# A nanobody against a bacterial molybdopterin synthase sulfur carrier subunit

Target, the bacterial molybdopterin synthase sulfur carrier subunit: MIKVLLFAHLKEQAGRSEMDINCEKMTVAELRQALAEKGILQQDAVMVAVNEEFARDEEMVHSGDTVALIPPVSGG

Starting nanobody, numbered sequentially along the chain: QVQLQESGGGLVQPGGSLRLSCAASGSISSAYYVGWYRQPPGKQREWVATIFSSGNIHYADSVKGRFAISRDNAKNTVYLQMNDLKPEDTAVYYCNALFRDDESWGQGTQVTVSS

Here is the predicted structure of the unmutated complex.
Amino acid sequence: MIKVLLFAHLKEQAGRSEMDINCEKMTVAELRQALAEKGILQQDAVMVAVNEEFARDEEMVHSGDTVALIPPVSGG
Amino acid sequence: QVQLQESGGGLVQPGGSLRLSCAASGSISSAYYVGWYRQPPGKQREWVATIFSSGNIHYADSVKGRFAISRDNAKNTVYLQMNDLKPEDTAVYYCNALFRDDESWGQGTQVTVSS
């Protein structure tokens, strides 16, 4: 299971602070798409951290990893 | 809610240095993420540097090698050491802390790099 941590407005929109993706591995790009299909990401503005390290879209996420969605710029 | 207060901004000549501080009213070590952002005149706010709770550090390419972020958990303070400052570093600098339950922003500190 890949664990996804939701912060700030994403936590509020999803109604929960974390969720799991049942997958052995996927790219960060594929992770963004999977979350968008679940209605969690509206745009590409968030930064993705894998195990507290920022990750590019081509990098792999594996089962057992913790992923955080971090807004890089506040709307206010 | 943890409150953040930036300080250390000012007017400095090109090539100079400043050290910004972000003092928290509560435990900064409980933050998943503490980041510095800046808003140049007439532009959108942009990311500068981040320190994660683990101590992992990242920088924007434009400041890498010139800026250094650090954290003092005992003082509940995160620092941004800015060296070799350039006119394009002129901006209001904000700190941001991301907690599991909340998000905090400071009110900003002005940095002006001008001869």

All structures and outcomes below were computed, and none was confirmed by experiment.

## 1. Y32F

Y32F had no predicted effect on binding, and the starting design remained the current lead. In the binder's CDR1, tyrosine and phenylalanine both packed against target L5, F7, E52 and A68. The ring alone could maintain these contacts with a largely nonpolar patch, which suggested that the hydroxyl contributed little.

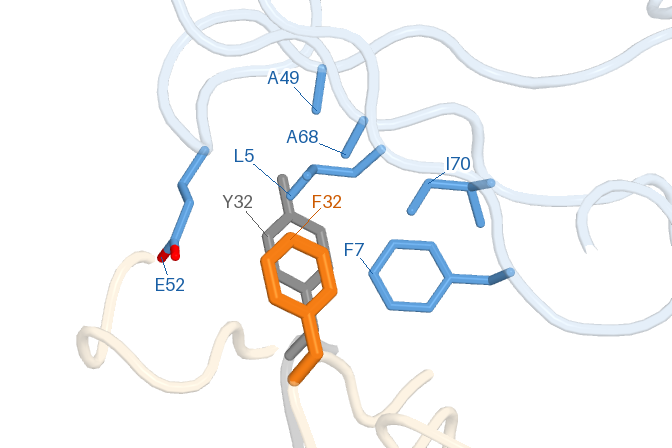
Y32F beside target L5, F7, E52 and A68, with the old side chain in gray, the new one in orange and target residues in blue. Throughout, dashed lines are the polar contacts of just the one model drawn; the discussion ignores those that don't recur across predictions.

## 2. E103W

After E103W, the binder showed a predicted gain in affinity, and this candidate became the current lead. The CDR3 glutamate had only grazed target A8. Tryptophan packed against target I70, P71 and V73 and formed hydrogen bonds to the backbone of P71 and P72. A broad ring with a hydrogen-bond donor probably suited this stretch, which offered nonpolar side chains alongside backbone carbonyls. The gain came despite the loss of a salt bridge between binder R100 and target E18.

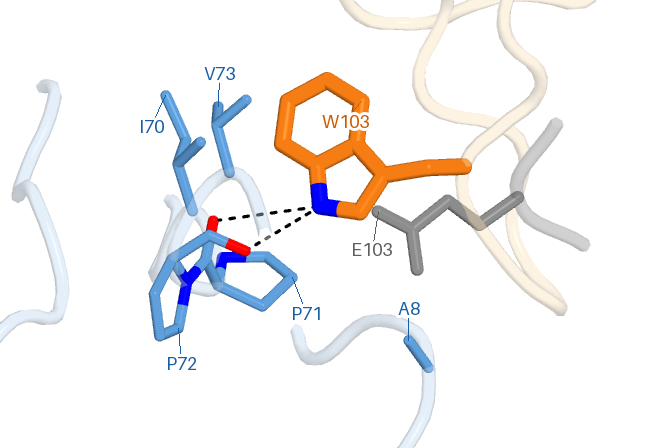
E103W with target A8, I70, P71, P72 and V73.

## 3. D101W

Modelled binding strength for the D101W variant was lower than for the current lead. The CDR3 aspartate had formed a salt bridge with K11, on a target helix, whereas tryptophan made only a hydrogen bond through its backbone. Binder W103 also lost its packing on target P71. Binder R100 recovered its salt bridge to target E18, but this apparently could not compensate.

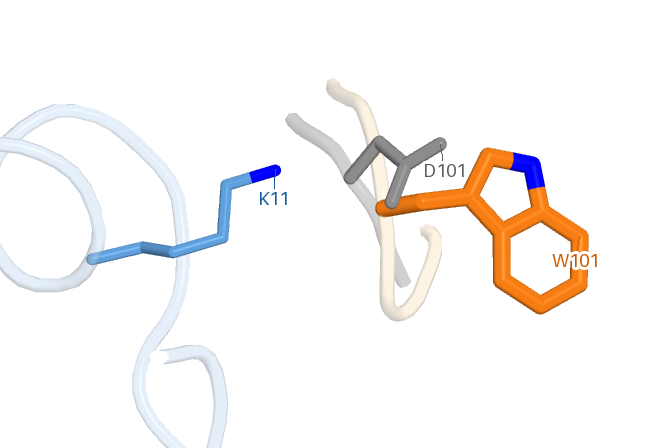
D101W near target K11, with the old binder superimposed on the new pose.

## 4. L98M

On this prediction, L98M weakened binding. The CDR3 leucine had touched target F7, I70 and P71, while methionine reached only F7. Binder Y32, Y33 and Y37 each lost a packing contact too, although binder W47 and W105 gained some. Both side chains are hydrophobic, so shape was the likelier cause: branched leucine seemed to fill the space better than a flexible, unbranched chain.

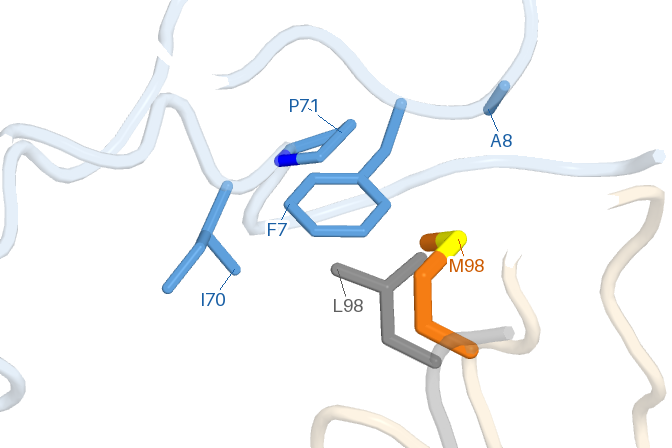
L98M among target F7, A8, I70 and P71.

## 5. Y33L/F99Y/D102S

Computed binding after Y33L/F99Y/D102S was about unchanged, and the current lead was kept. In CDR1, binder Y33 had packed on target F54, and its replacement merely brushed target I70. In CDR3, binder positions 99 and 102 stayed in marginal contact with target F7 and A8, respectively. These positions appeared tolerant, although opposing effects among the three mutations could have cancelled.

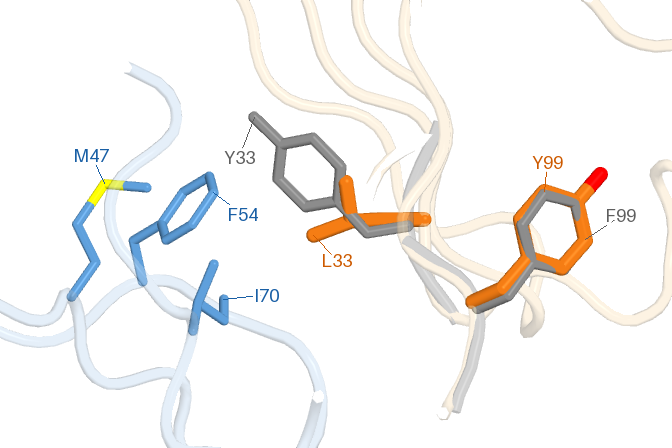
Y33L and F99Y with target M47, F54 and I70.

## 6. Y32L

Y32L was predicted to be strongly unfavorable. In the current lead, binder Y32 lay against target F7, E52, A68 and I70, but with leucine no reliable complex emerged, so there were no new contacts to compare. Since phenylalanine had been tolerated in the starting design, the position probably needed a flat aromatic ring, and hydrophobicity alone was insufficient.

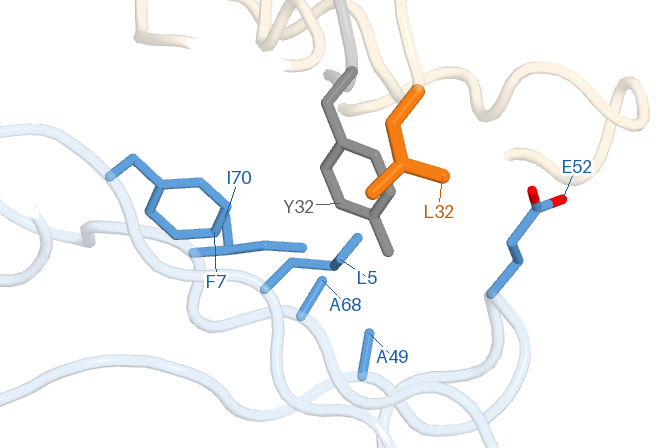
Y32L at the site of target L5, F7, A49, E52, A68 and I70.

## 7. Y32V/S53G/D102G

After Y32V/S53G/D102G, the binder showed a large predicted loss in affinity and could not be placed on the target with confidence. The mutations removed the ring at binder position 32, the hydroxyl through which CDR2 residue S53 had bonded to target E52, and a CDR3 side chain that scarcely reached target A8. Losing the ring was a plausible cause, given Y32L, but the two glycines might also have loosened their loops.

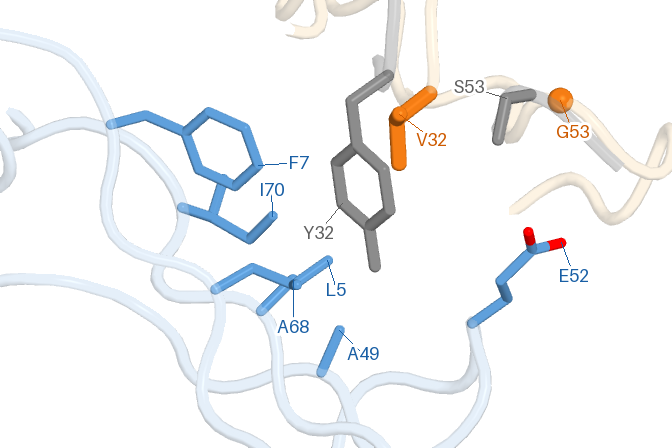
Y32V and S53G with target L5, F7, A49, E52, A68 and I70.

## 8. D101K

Predicted binding strength for the D101K variant fell below that of the current lead. Reversing the charge replaced the salt bridge to target K11 with a glancing contact between two lysines. Nearby, binder R100 lost a backbone hydrogen bond to target A8, and binder W103 traded target I70 for A8. Together with D101W, this suggested that the negative charge was what made aspartate useful.

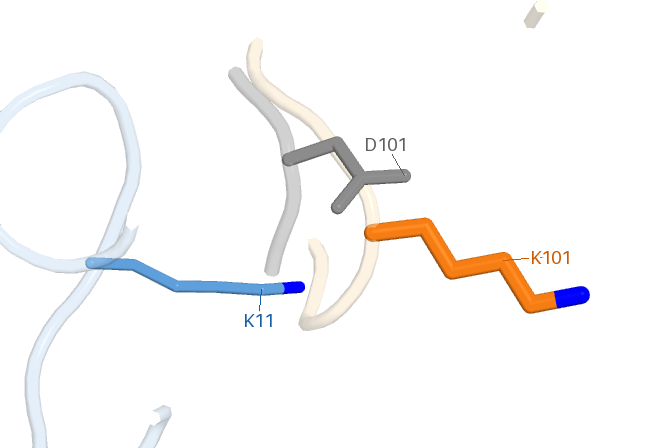
D101K beside target K11.

## 9. F52Y/F99I/D101M

On this prediction, F52Y/F99I/D101M made binding much weaker, and the pose was too uncertain to interpret. Binder F52, in CDR2, had packed among target A49, E52, F54 and I70, where an added hydroxyl might have been hard to accommodate. Binder F99 had hardly touched target F7, while D101M removed the charge that paired with target K11. The damage could not be assigned to any one mutation.

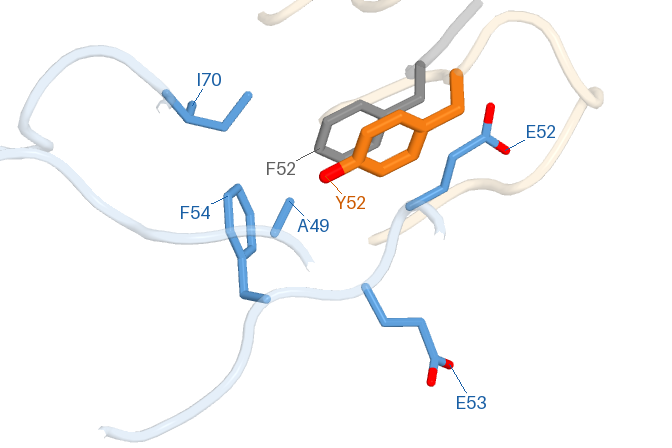
F52Y among target A49, E52, E53, F54 and I70.

## 10. W103G

Modelled binding to the target after W103G was reduced. Glycine made no lasting contact, giving up the tryptophan's packing on target I70, P71 and V73 and its hydrogen bonds to the target backbone. Binder Y32, Y33 and N56 also lost some packing. The result supported the view that the earlier gain came from the tryptophan itself, beyond simply removing a glutamate.

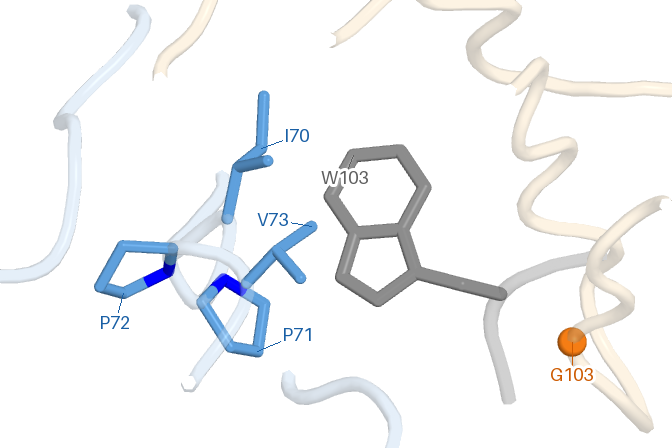
W103G opposite target I70, P71, P72 and V73.

## 11. S54L

S54L was predicted to be favorable, and it joined E103W in the current lead. The CDR2 serine had hydrogen-bonded to target E52 through both its backbone and its side chain. Leucine kept the backbone bond and packed against E52, while binder N56 gained a hydrogen bond to that same residue. Glutamate has a nonpolar stem beneath its charged tip, and covering it may have been worth more than the serine's side-chain bond.

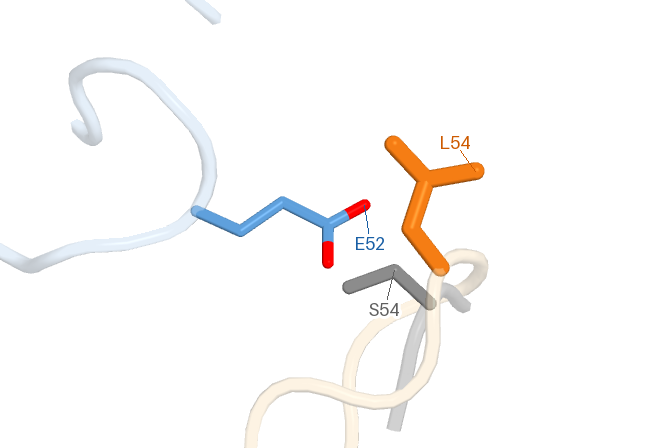
S54L beside target E52.

## 12. Y32L

After Y32L, now made in the lead carrying L54, the binder again showed a large predicted loss in affinity. Binder Y32 had contacted target L5, F7, E52, A68 and I70, and the leucine variant yielded no dependable pose. The improvement in CDR2 had evidently not relieved the apparent need for an aromatic ring in CDR1.

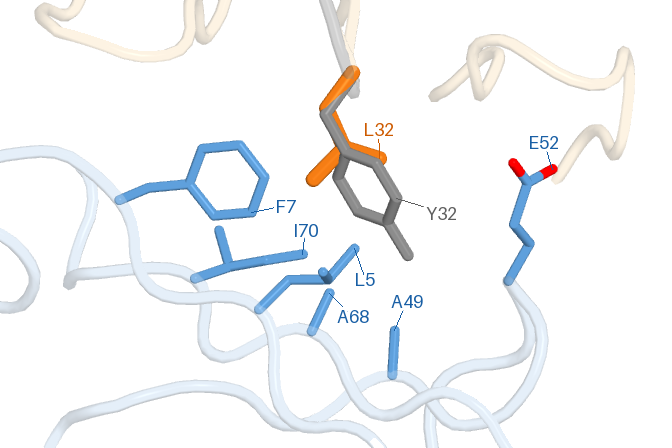
Y32L with target L5, F7, A49, E52, A68 and I70.

## 13. L54F

Computed binding strength for the L54F variant was lower than for the current lead. Like leucine, the binder's new phenylalanine packed on target E52 and kept the backbone hydrogen bond, so its own contacts did not explain the decline. However, binder N56 lost its hydrogen bond to target E52. The larger, rigid ring may have disturbed a local arrangement that leucine supported.

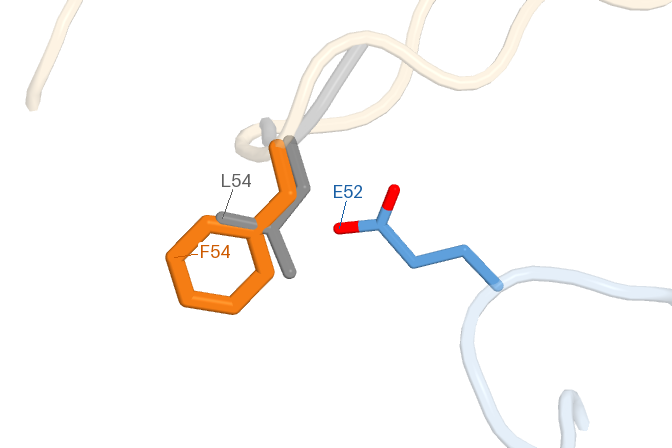
L54F in the binder, beside target E52.

## 14. T50M/F99L/W103I

On this prediction, T50M/F99L/W103I weakened binding greatly. In CDR2, methionine packed on target F54, which threonine had only skimmed, and binder position 99 remained peripheral to target F7. Isoleucine at binder position 103 touched target A8 and P71 but lacked the tryptophan's packing on I70 and V73 and its hydrogen bonds. Binder R100 also lost its backbone bond to target A8. Removing the tryptophan probably contributed, but the decline exceeded that from W103G in the earlier lead, so the other mutations may have shared responsibility.

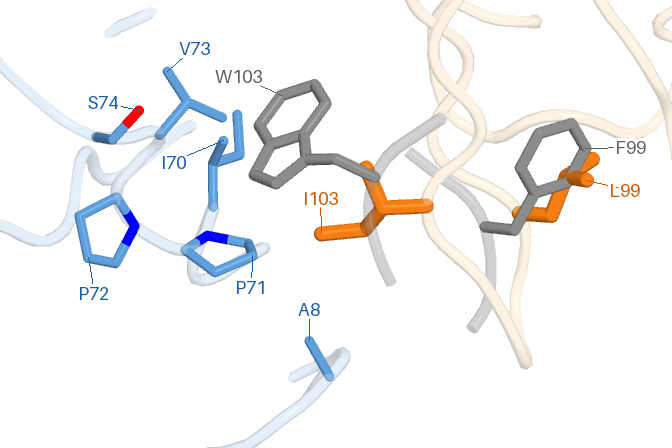
W103I and F99L with target A8, I70, P71, P72, V73 and S74.

## 15. N56Y

Predicted binding after N56Y was essentially unchanged, so the mutation was not carried forward. The CDR2 asparagine had both packed on target E52 and hydrogen-bonded to it, whereas tyrosine only packed. Either that bond mattered little or the larger surface of the ring made up for it.

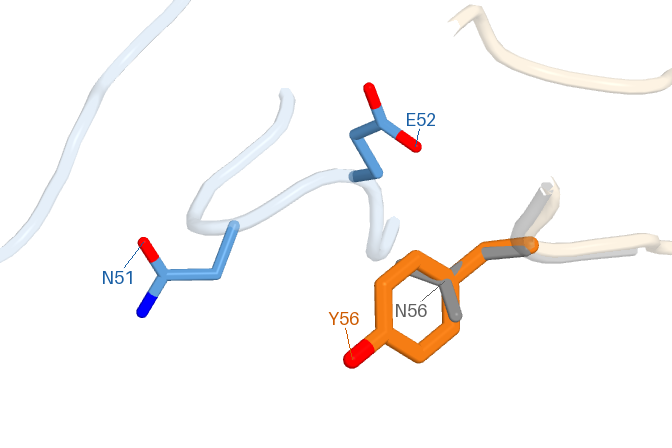
N56Y near target N51 and E52.

## 16. N96G

N96G was computed to be unfavorable. The asparagine, at the base of CDR3, had made only faint contact with target V73, and glycine made no consistent contact at all. So small a direct loss hardly accounted for the result. Binder Y32 lost its packing on target E52 and binder N56 its hydrogen bond there, hinting that N96 helped to hold the binding loops in position.

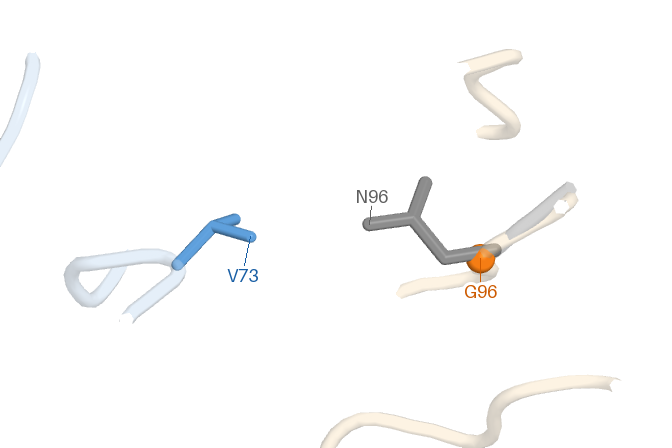
N96G near target V73.

## 17. H58N

After H58N, the binder showed a large predicted loss in affinity. The CDR2 histidine had hydrogen-bonded to the backbone of target E52 while packing on target E53 and F54. Asparagine retained only the F54 contact, and binder Y32 lost its packing on target I70. Although asparagine can also form hydrogen bonds, it probably lacked the reach and ring surface needed to span this target loop.

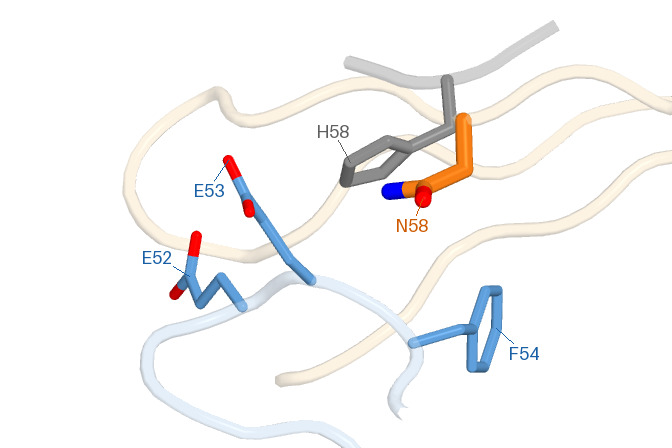
H58N against target E52, E53 and F54.

## 18. S53Q/N56I/R100L

Modelled binding strength for the S53Q/N56I/R100L variant was higher than for the current lead, which it replaced. In CDR2, glutamine gave up the serine's hydrogen bond and only grazed target E52, while isoleucine packed on E52 and bonded to it through the binder backbone. In CDR3, leucine preserved the backbone hydrogen bond to target A8 and added packing on target K11 and S17. It also removed a positive charge near that lysine. Added packing and reduced repulsion were both plausible explanations, but none of the three mutations was tested alone.

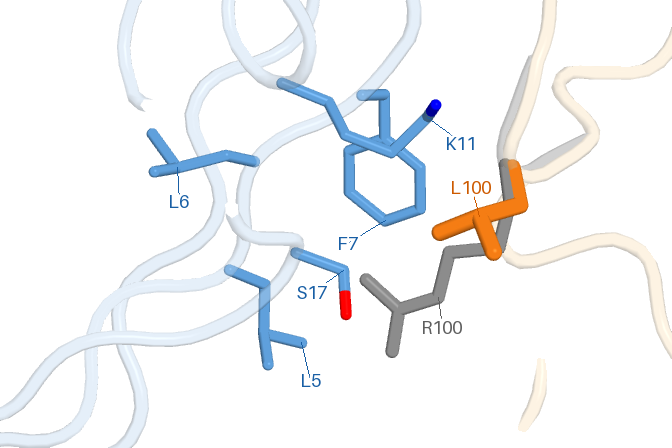
R100L with target L5, L6, F7, K11 and S17.

## What the predictions favor for this target

The best design overall was candidate 18, which carried S53Q/S54L/N56I/R100L/E103W. Its interface was modelled with confidence, and its predicted binding was far better than that of the starting nanobody.

Final sequence: QVQLQESGGGLVQPGGSLRLSCAASGSISSAYYVGWYRQPPGKQREWVATIFQLGIIHYADSVKGRFAISRDNAKNTVYLQMNDLKPEDTAVYYCNALFLDDWSWGQGTQVTVSS

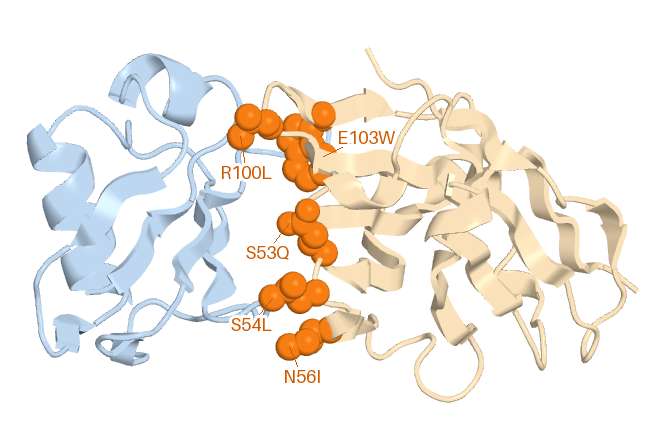
The final complex, with the target in pale blue, the binder in pale orange and side chains that differ from the start as orange spheres.

The predictions favored shape-matched cover for the target's nonpolar surface around L5, F7, A68 and I70, supplied by an aromatic ring at binder position 32 and leucine at 98. Binder F52 extended that cover to target A49 and F54, although it was never varied alone. Along target I70 to V73, the preferred partner was tryptophan at binder position 103, which combined packing with hydrogen bonds to the target backbone.

The target loop from E52 to F54 was best served by binder H58 and by leucine at binder position 54, while position 56 accepted varied side chains. Around target K11, the predictions favored a negative charge at binder position 101, and leucine at 100 was part of an improved combination. Binder N96 appeared worth keeping despite its slight direct contact.

The changes to avoid, on these predictions, were an aliphatic residue at binder position 32, a neutral or positive one at 101, loss of the rings at 58 or 103, methionine at 98, phenylalanine at 54 and glycine at 96.